Shaping a minibinder for an Arthrobacter DUF4352 protein

The binding site on this DUF4352 domain-containing protein from Arthrobacter poses a mixed chemical problem. Built mostly from loops, it sets nonpolar side chains beside exposed backbone and charged groups. A binder must cover the greasy parts while compensating any polar group it takes away from water.

Target sequence: MDRGDTAEERVPADRAAFDSVVRYADGVTVETTDFSIGTVDGEGSGVVAGAPYVVFTVSIRNGSLTDLDLSAVVPTLQQGAVAGAPLYEGMDVADFSGVVAPGGTATARYAFQLPGEGSEAALYLDLDGVHAPAVFSGLLP

Starting binder, 79 residues: SRFLIVTLDPEKGIILSIRYNGLTEKDIEYVKRIADPVAKRMARGNKDEQLILKEILENQLRAAYPWQDLIEVILEVNN

Computed backbone of the complex, before any changes:
Amino acid sequence: MDRGDTAEERVPADRAAFDSVVRYADGVTVETTDFSIGTVDGEGSGVVAGAPYVVFTVSIRNGSLTDLDLSAVVPTLQQGAVAGAPLYEGMDVADFSGVVAPGGTATARYAFQLPGEGSEAALYLDLDGVHAPAVFSGLLP
Amino acid sequence: SRFLIVTLDPEKGIILSIRYNGLTEKDIEYVKRIADPVAKRMARGNKDEQLILKEILENQLRAAYPWQDLIEVILEVNN
Repeated sequence: MDRGDTAEERVPADRAAFDSVVRYADGVTVETTDFSIGTVDGEGSGVVAGAPYVVFTVSIRNGSLTDLDLSAVVPTLQQGAVAGAPLYEGMDVADFSGVVAPGGTATARYAFQLPGEGSEAALYLDLDGVHAPAVFSGLLP
Repeated sequence: SRFLIVTLDPEKGIILSIRYNGLTEKDIEYVKRIADPVAKRMARGNKDEQLILKEILENQLRAAYPWQDLIEVILEVNN
């Protein structure tokens, strides 16, 4: 068996609305909460002044039987086909870090510019390459 | 054009390069912040995963810098 070249069957989960839970087949769960919408009011790297943004919490519970490595989570937010730029400067954000043992919980906060009109969005969270991306879609709360 | 070089795995010769033009030092720090988790995943991933992650990073950079015609993520594997 190849050490780093694995079969591409990732642990699946059904898509969820932003006010619901993404549940993986192995018992890992992901939730989004504590949404805030604002307007970028300055200049900064990756910033369009006056553009709307969203900030929210992601909570992950490791309901599986194995360690869950969250040291390199990759989040992506889109409105339609257009990605929103991640925001950091001046934002209340914090990445996931570290390994979550079975039964444990971790949280992060993310911010994204909202590139389109309205409140429809899709959030993709690629946790660790072992799990298929968690997908939240629909109206932002 | 200029290049930001991130060495993913020096022993395997895996290098990520980000081509850009006209970015300030603050912009470069932002690019590094976006690239860091993706680079860590690429270093651990197989070839198919590396290609998917490259596209994700390109999309994020283009969202942040839509006026940059030359932003490109280049993945190299050197023996």

All structures and effects here come from a model that predicts structure, so real binding may differ. Each trial makes one mutation in the incumbent, the best binder so far, and is compared with it.

Trial 1. What does K47Y do in the binder's second helix?

Prediction: Affinity is expected to stay about the same, so the incumbent remains. Neither lysine nor tyrosine holds a steady contact with the target here, although binder Ile34 picks up packing against target Tyr88.

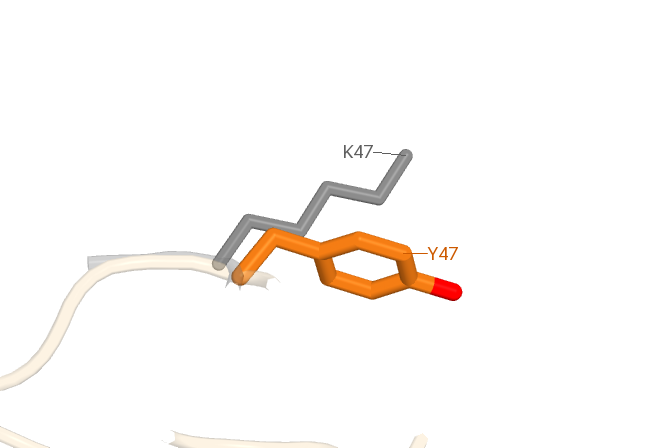
K47Y, with the old side chain gray and the new one orange; target residues, blue in close-ups, are too distant to appear. The close-ups each come from a single predicted structure, whose polar contacts are dashed; the text counts only contacts that most of the models share.

Trial 2. How does I56T, also in the second helix, fare?

Prediction: It is expected to enhance affinity and is carried forward. Isoleucine grazes target Val74 and Thr76, while the smaller, more polar threonine grazes only Thr76. The benefit may be indirect: binder Tyr65 gains a hydrogen bond to target Gly46 and binder Arg41 settles against target Val74, though other contacts lapse.

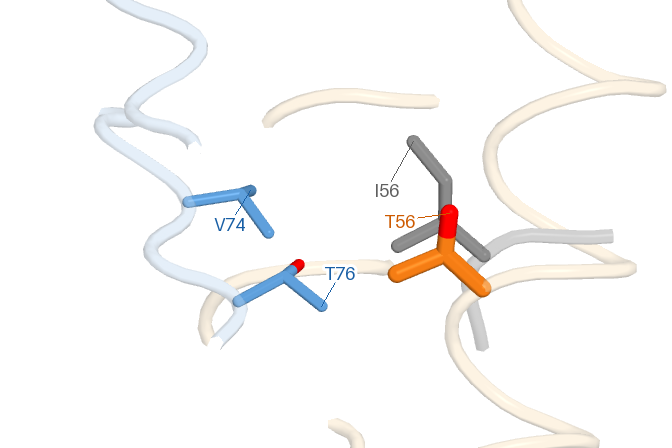
I56T beside target Val74 and Thr76.

Trial 3. What follows from Q60V, one turn further along?

Prediction: Enhanced affinity is expected, and Val60 joins the incumbent. Glutamine hydrogen-bonds to the backbone of target Pro75 and rests on target Pro86. Valine keeps only the proline contact, suggesting that a compact side chain is worth more here than that hydrogen bond.

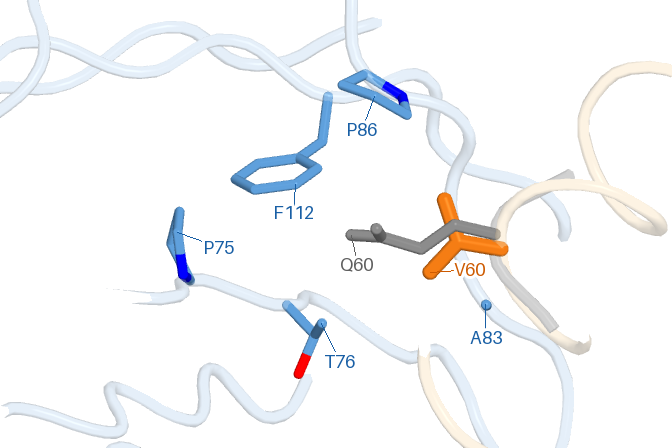
Q60V with target Pro75, Thr76, Ala83, Pro86 and Phe112.

Trial 4. What is the effect of Q68I in a binder loop?

Prediction: The mutation is expected to leave affinity essentially unchanged and is not kept. Neither the amide nor its hydrocarbon replacement engages the target steadily.

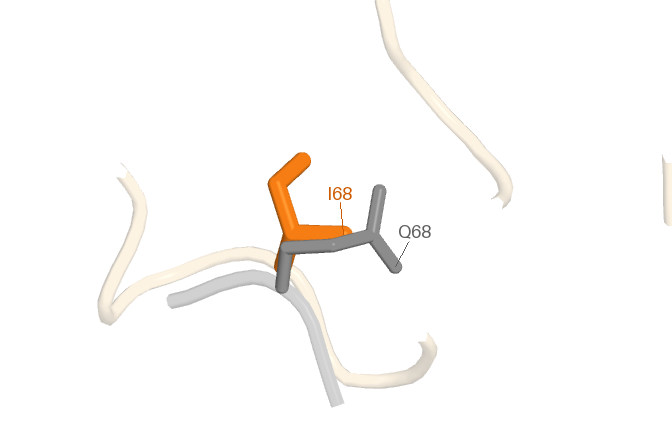
Q68I, with no target residue near enough to draw.

Trial 5. How does R41Y in the first helix compare?

Prediction: It is expected to reduce affinity, so Arg41 stays. Arginine forms a salt bridge with target Asp126 and a hydrogen bond to the backbone of target Asp128, despite the like charge of target Arg10 nearby. Tyrosine packs broadly and hydrogen-bonds to Arg10, but this apparently cannot replace those two links.

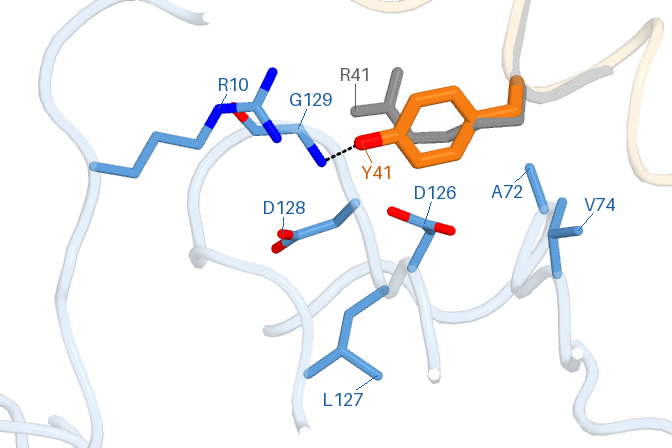
R41Y among target Arg10, Val74, Asp126, Leu127, Asp128 and Gly129.

Trial 6. What happens with K47V in the second helix?

Prediction: Reduced affinity is expected, and Lys47 is retained. Neither residue has a steady target partner, but binder Arg41 shifts, losing its packing on target Val74 and Asp126. Unlike lysine and tyrosine, valine branches next to the backbone, which may unsettle this stretch of helix.

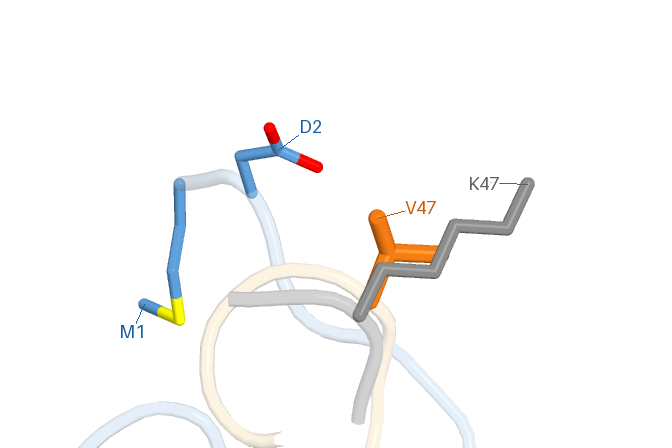
K47V near target Met1 and Asp2.

Trial 7. What does D27L do in the first helix?

Prediction: It is expected to reduce affinity greatly, and the incumbent stands. Binder Asp27 holds target Ser45 through hydrogen bonds, one involving backbone. Leucine's side chain cannot hydrogen-bond, so an anchor may be lost, but the variant cannot be placed reliably on the target and its contacts are unknown.

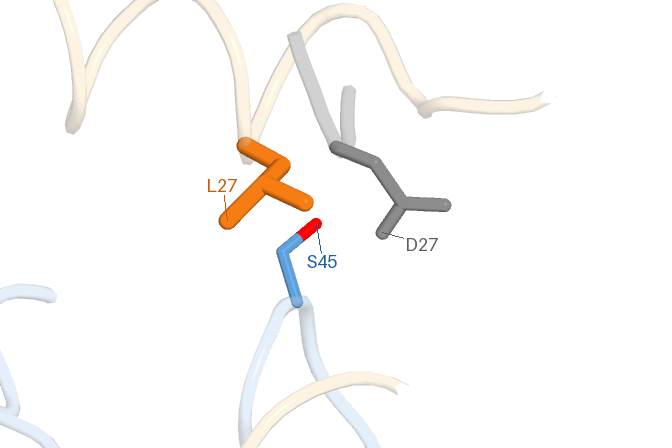
D27L laid onto the incumbent's pose, beside target Ser45.

Trial 8. How does R44Q, late in the first helix, fare?

Prediction: This mutation is expected to enhance affinity and enters the incumbent. Arginine makes a salt bridge to target Asp69 and contacts target Ser71 and Ala72. Glutamine instead lies against target Asp128 and hydrogen-bonds to the backbone of target Gly129. A shorter, neutral amide on that loop seems to serve better than the charge pair.

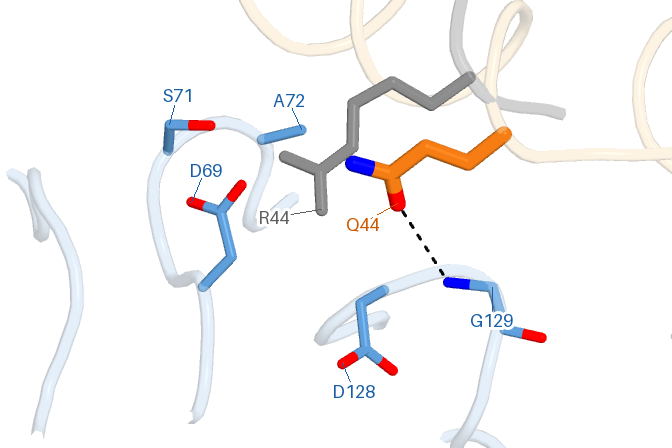
R44Q with target Asp69, Ser71, Ala72, Asp128 and Gly129.

Trial 9. What comes of I34L in the middle of that helix?

Prediction: Little change in affinity is expected, and Ile34 stays. Isoleucine touches target Pro86 and Tyr88, whereas leucine reaches only the proline. Either nonpolar isomer appears adequate.

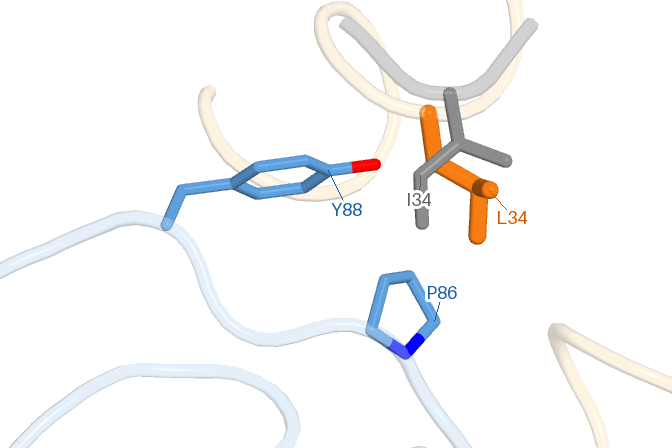
I34L against target Pro86 and Tyr88.

Trial 10. What about Y65M, in the loop after the second helix?

Prediction: The swap is expected to reduce affinity and is dropped. Tyrosine covers target Gly46 and hydrogen-bonds to its backbone, while methionine finds no lasting contact. Glycine leaves its backbone accessible, which probably suits a flat ring bearing a hydroxyl.

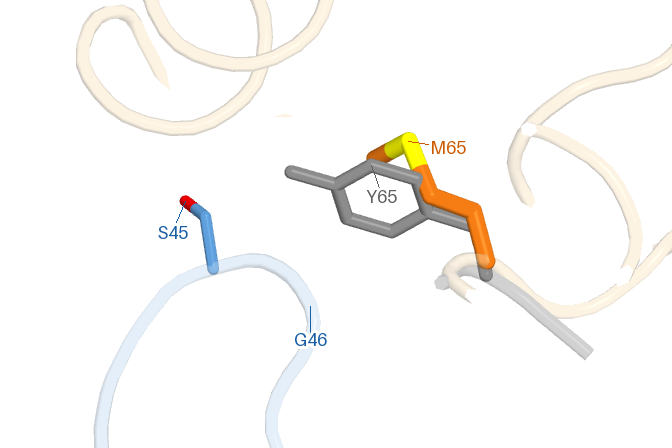
Y65M beside target Ser45 and Gly46.

Trial 11. How does E49Q in the second helix compare?

Prediction: Affinity is expected to be reduced, so Glu49 remains. Its salt bridge with target Arg10 becomes simple packing, and binder Gln44 loses hold of target Asp128 and Gly129. Because glutamine is nearly the same shape as glutamate, the missing charge is the likely cause.

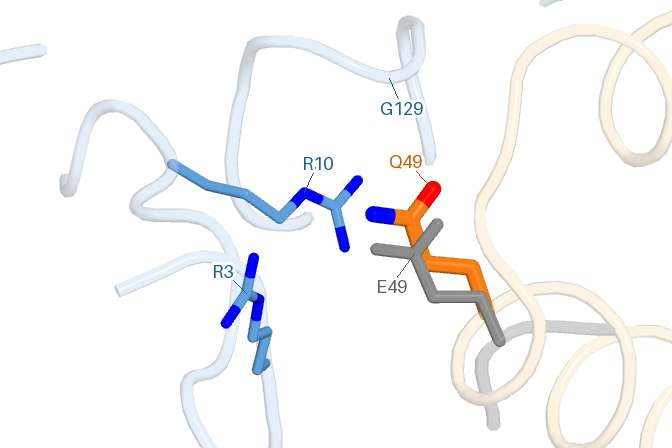
E49Q with target Arg3, Arg10 and Gly129.

Trial 12. What does V60T do in the same helix?

Prediction: Affinity is expected to hold steady, and the incumbent keeps Val60. Both residues sit on target Pro86. Threonine resembles valine with a hydroxyl in place of one methyl, so compact shape seems more important here than strictly nonpolar character.

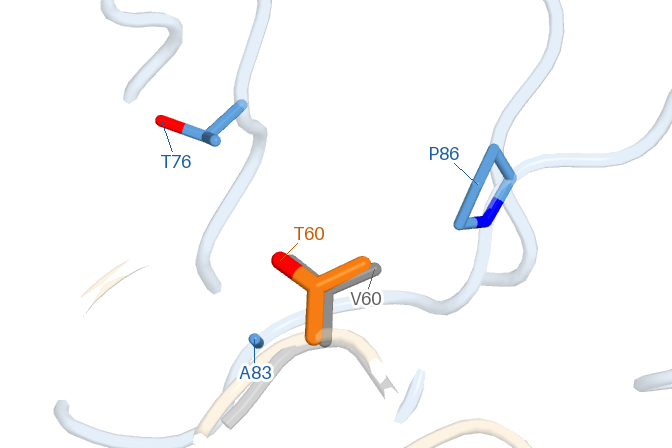
V60T near target Thr76, Ala83 and Pro86.

Trial 13. What follows from A64Q at the end of the second helix?

Prediction: It is expected to reduce affinity and is set aside. Alanine only brushes target Gly46 and Ala85. Glutamine presses on Ala85, while binder Lys26 and Asp27 lose their backbone hydrogen bonds with target Ser45. The added bulk may ease the first helix away from that loop.

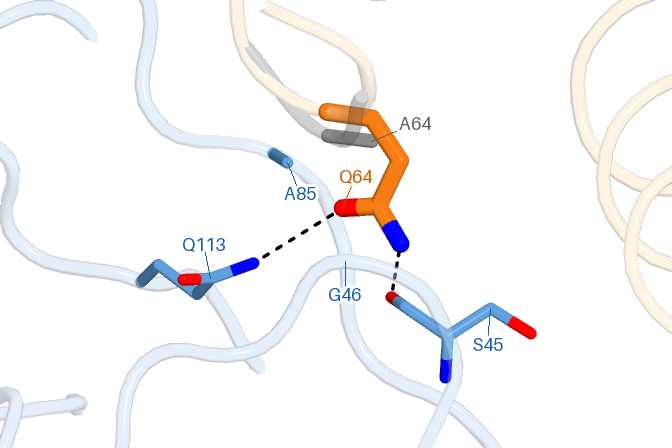
A64Q among target Ser45, Gly46, Ala85 and Gln113.

Trial 14. How does R41M fare in the first helix?

Prediction: Methionine is expected to reduce affinity, leaving the incumbent in place. It lies against target Ala72, Asp126, Leu127 and Asp128 but lacks arginine's salt bridge and backbone hydrogen bond. As with tyrosine, packing seems a poor substitute for a positive group beside these aspartates.

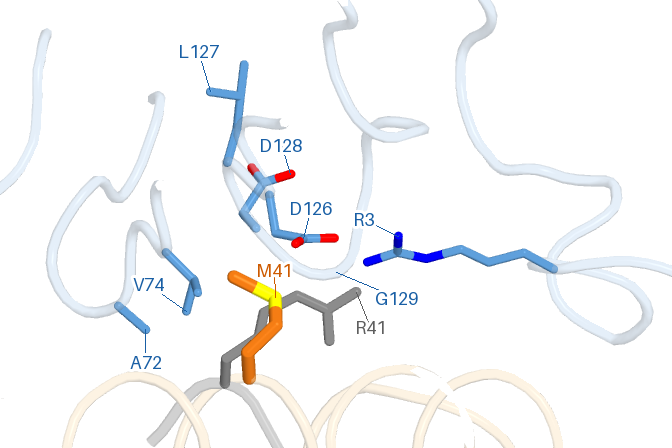
R41M with target Ala72, Val74, Asp126, Leu127 and Asp128.

Trial 15. What is the effect of K40T, one residue earlier?

Prediction: A reduction in affinity is expected, so Lys40 stays. Both residues touch target Ala72, but with threonine, binder Arg41 shifts toward that alanine and gives up its hydrogen bond to target Asp128. Binder Gln44 also leaves Asp128, so the cost may be indirect.

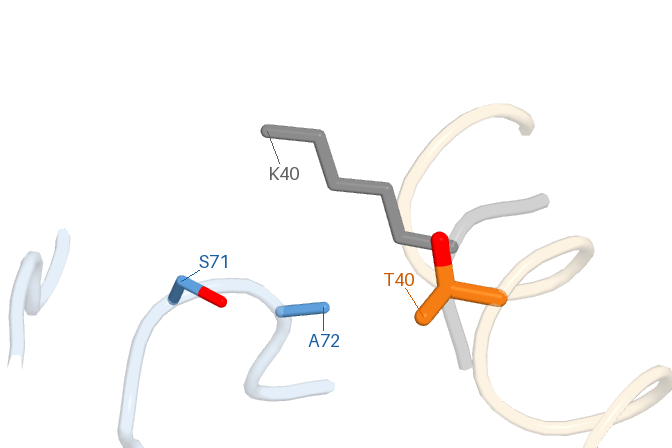
K40T beside target Ser71 and Ala72.

Trial 16. What does K40L do at that position?

Prediction: Leucine too is expected to reduce affinity and is not adopted. It preserves the contact with target Ala72, yet binder Gln44 again loses its packing on target Asp128. That shared loss may contribute, though the contacts do not show why lysine is preferred.

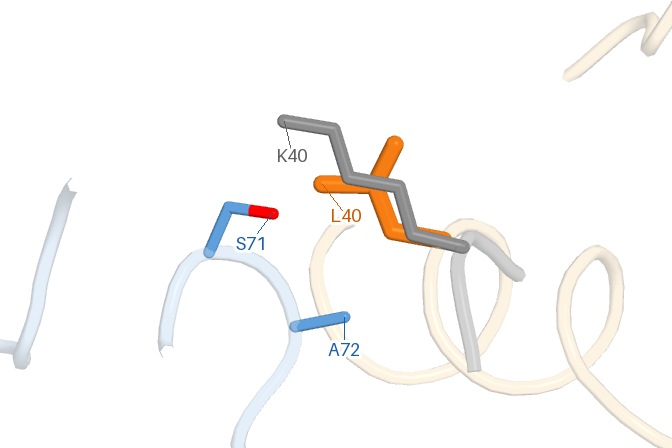
K40L beside target Ser71 and Ala72.

Trial 17. How does E49D in the second helix compare?

Prediction: About the same affinity is expected, and Glu49 is retained. Aspartate maintains the salt bridge with target Arg10, although binder Gln44 loses its contacts and binder Tyr65 its hydrogen bond. Since E49Q also disturbs Gln44, the difference between the two mutations points to negative charge as what matters.

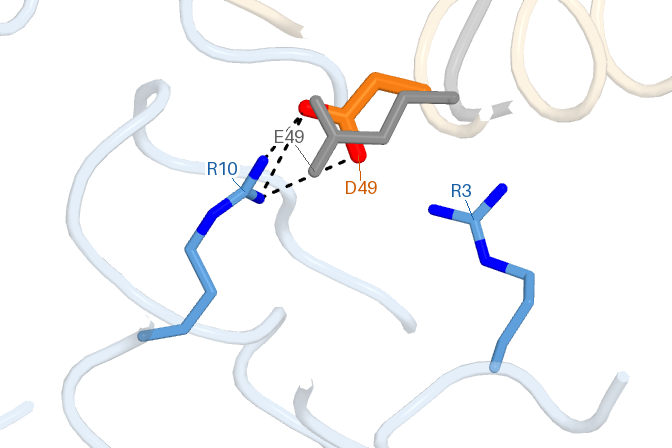
E49D with target Arg3 and Arg10.

The best design overall carries I56T, Q60V and R44Q. Together they are expected to enhance affinity greatly over the start, and the interface is modelled with confidence.

Final binder: SRFLIVTLDPEKGIILSIRYNGLTEKDIEYVKRIADPVAKRMAQGNKDEQLILKETLENVLRAAYPWQDLIEVILEVNN

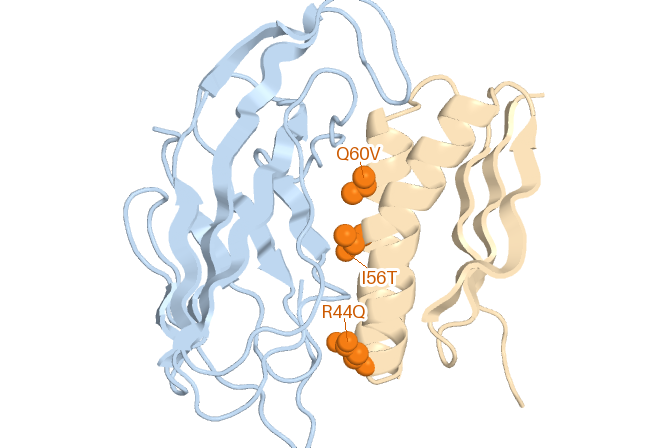
The final complex, with the target pale blue, the binder pale orange and the side chains from R44Q, I56T and Q60V as orange spheres.

The predictions favor a binder that pairs nonpolar packing with hydrogen bonds to the target's loops. At one end, binder Lys26 and Asp27 hold target Ser45, and the ring and hydroxyl of binder Tyr65 appear to suit target Gly46. Binder Tyr30, Ile34 and Val38 cover the nonpolar surface of target Pro86, Tyr88 and Val74, while binder Arg33 pairs with target Asp95. Of those four binder positions only 34 is varied, and it accepts leucine.

At the other end, the predictions favor matched charges: arginine at binder position 41 for target Asp126, and either acidic residue at 49 for target Arg10. They also prefer lysine at binder position 40, glutamine at 44, threonine at 56 and a compact valine or threonine at 60. In the binder, they weigh against leucine at 27 above all, and also against removing the charge at 40, 41 or 49, enlarging Ala64 to glutamine, and placing methionine at 65 or valine at 47.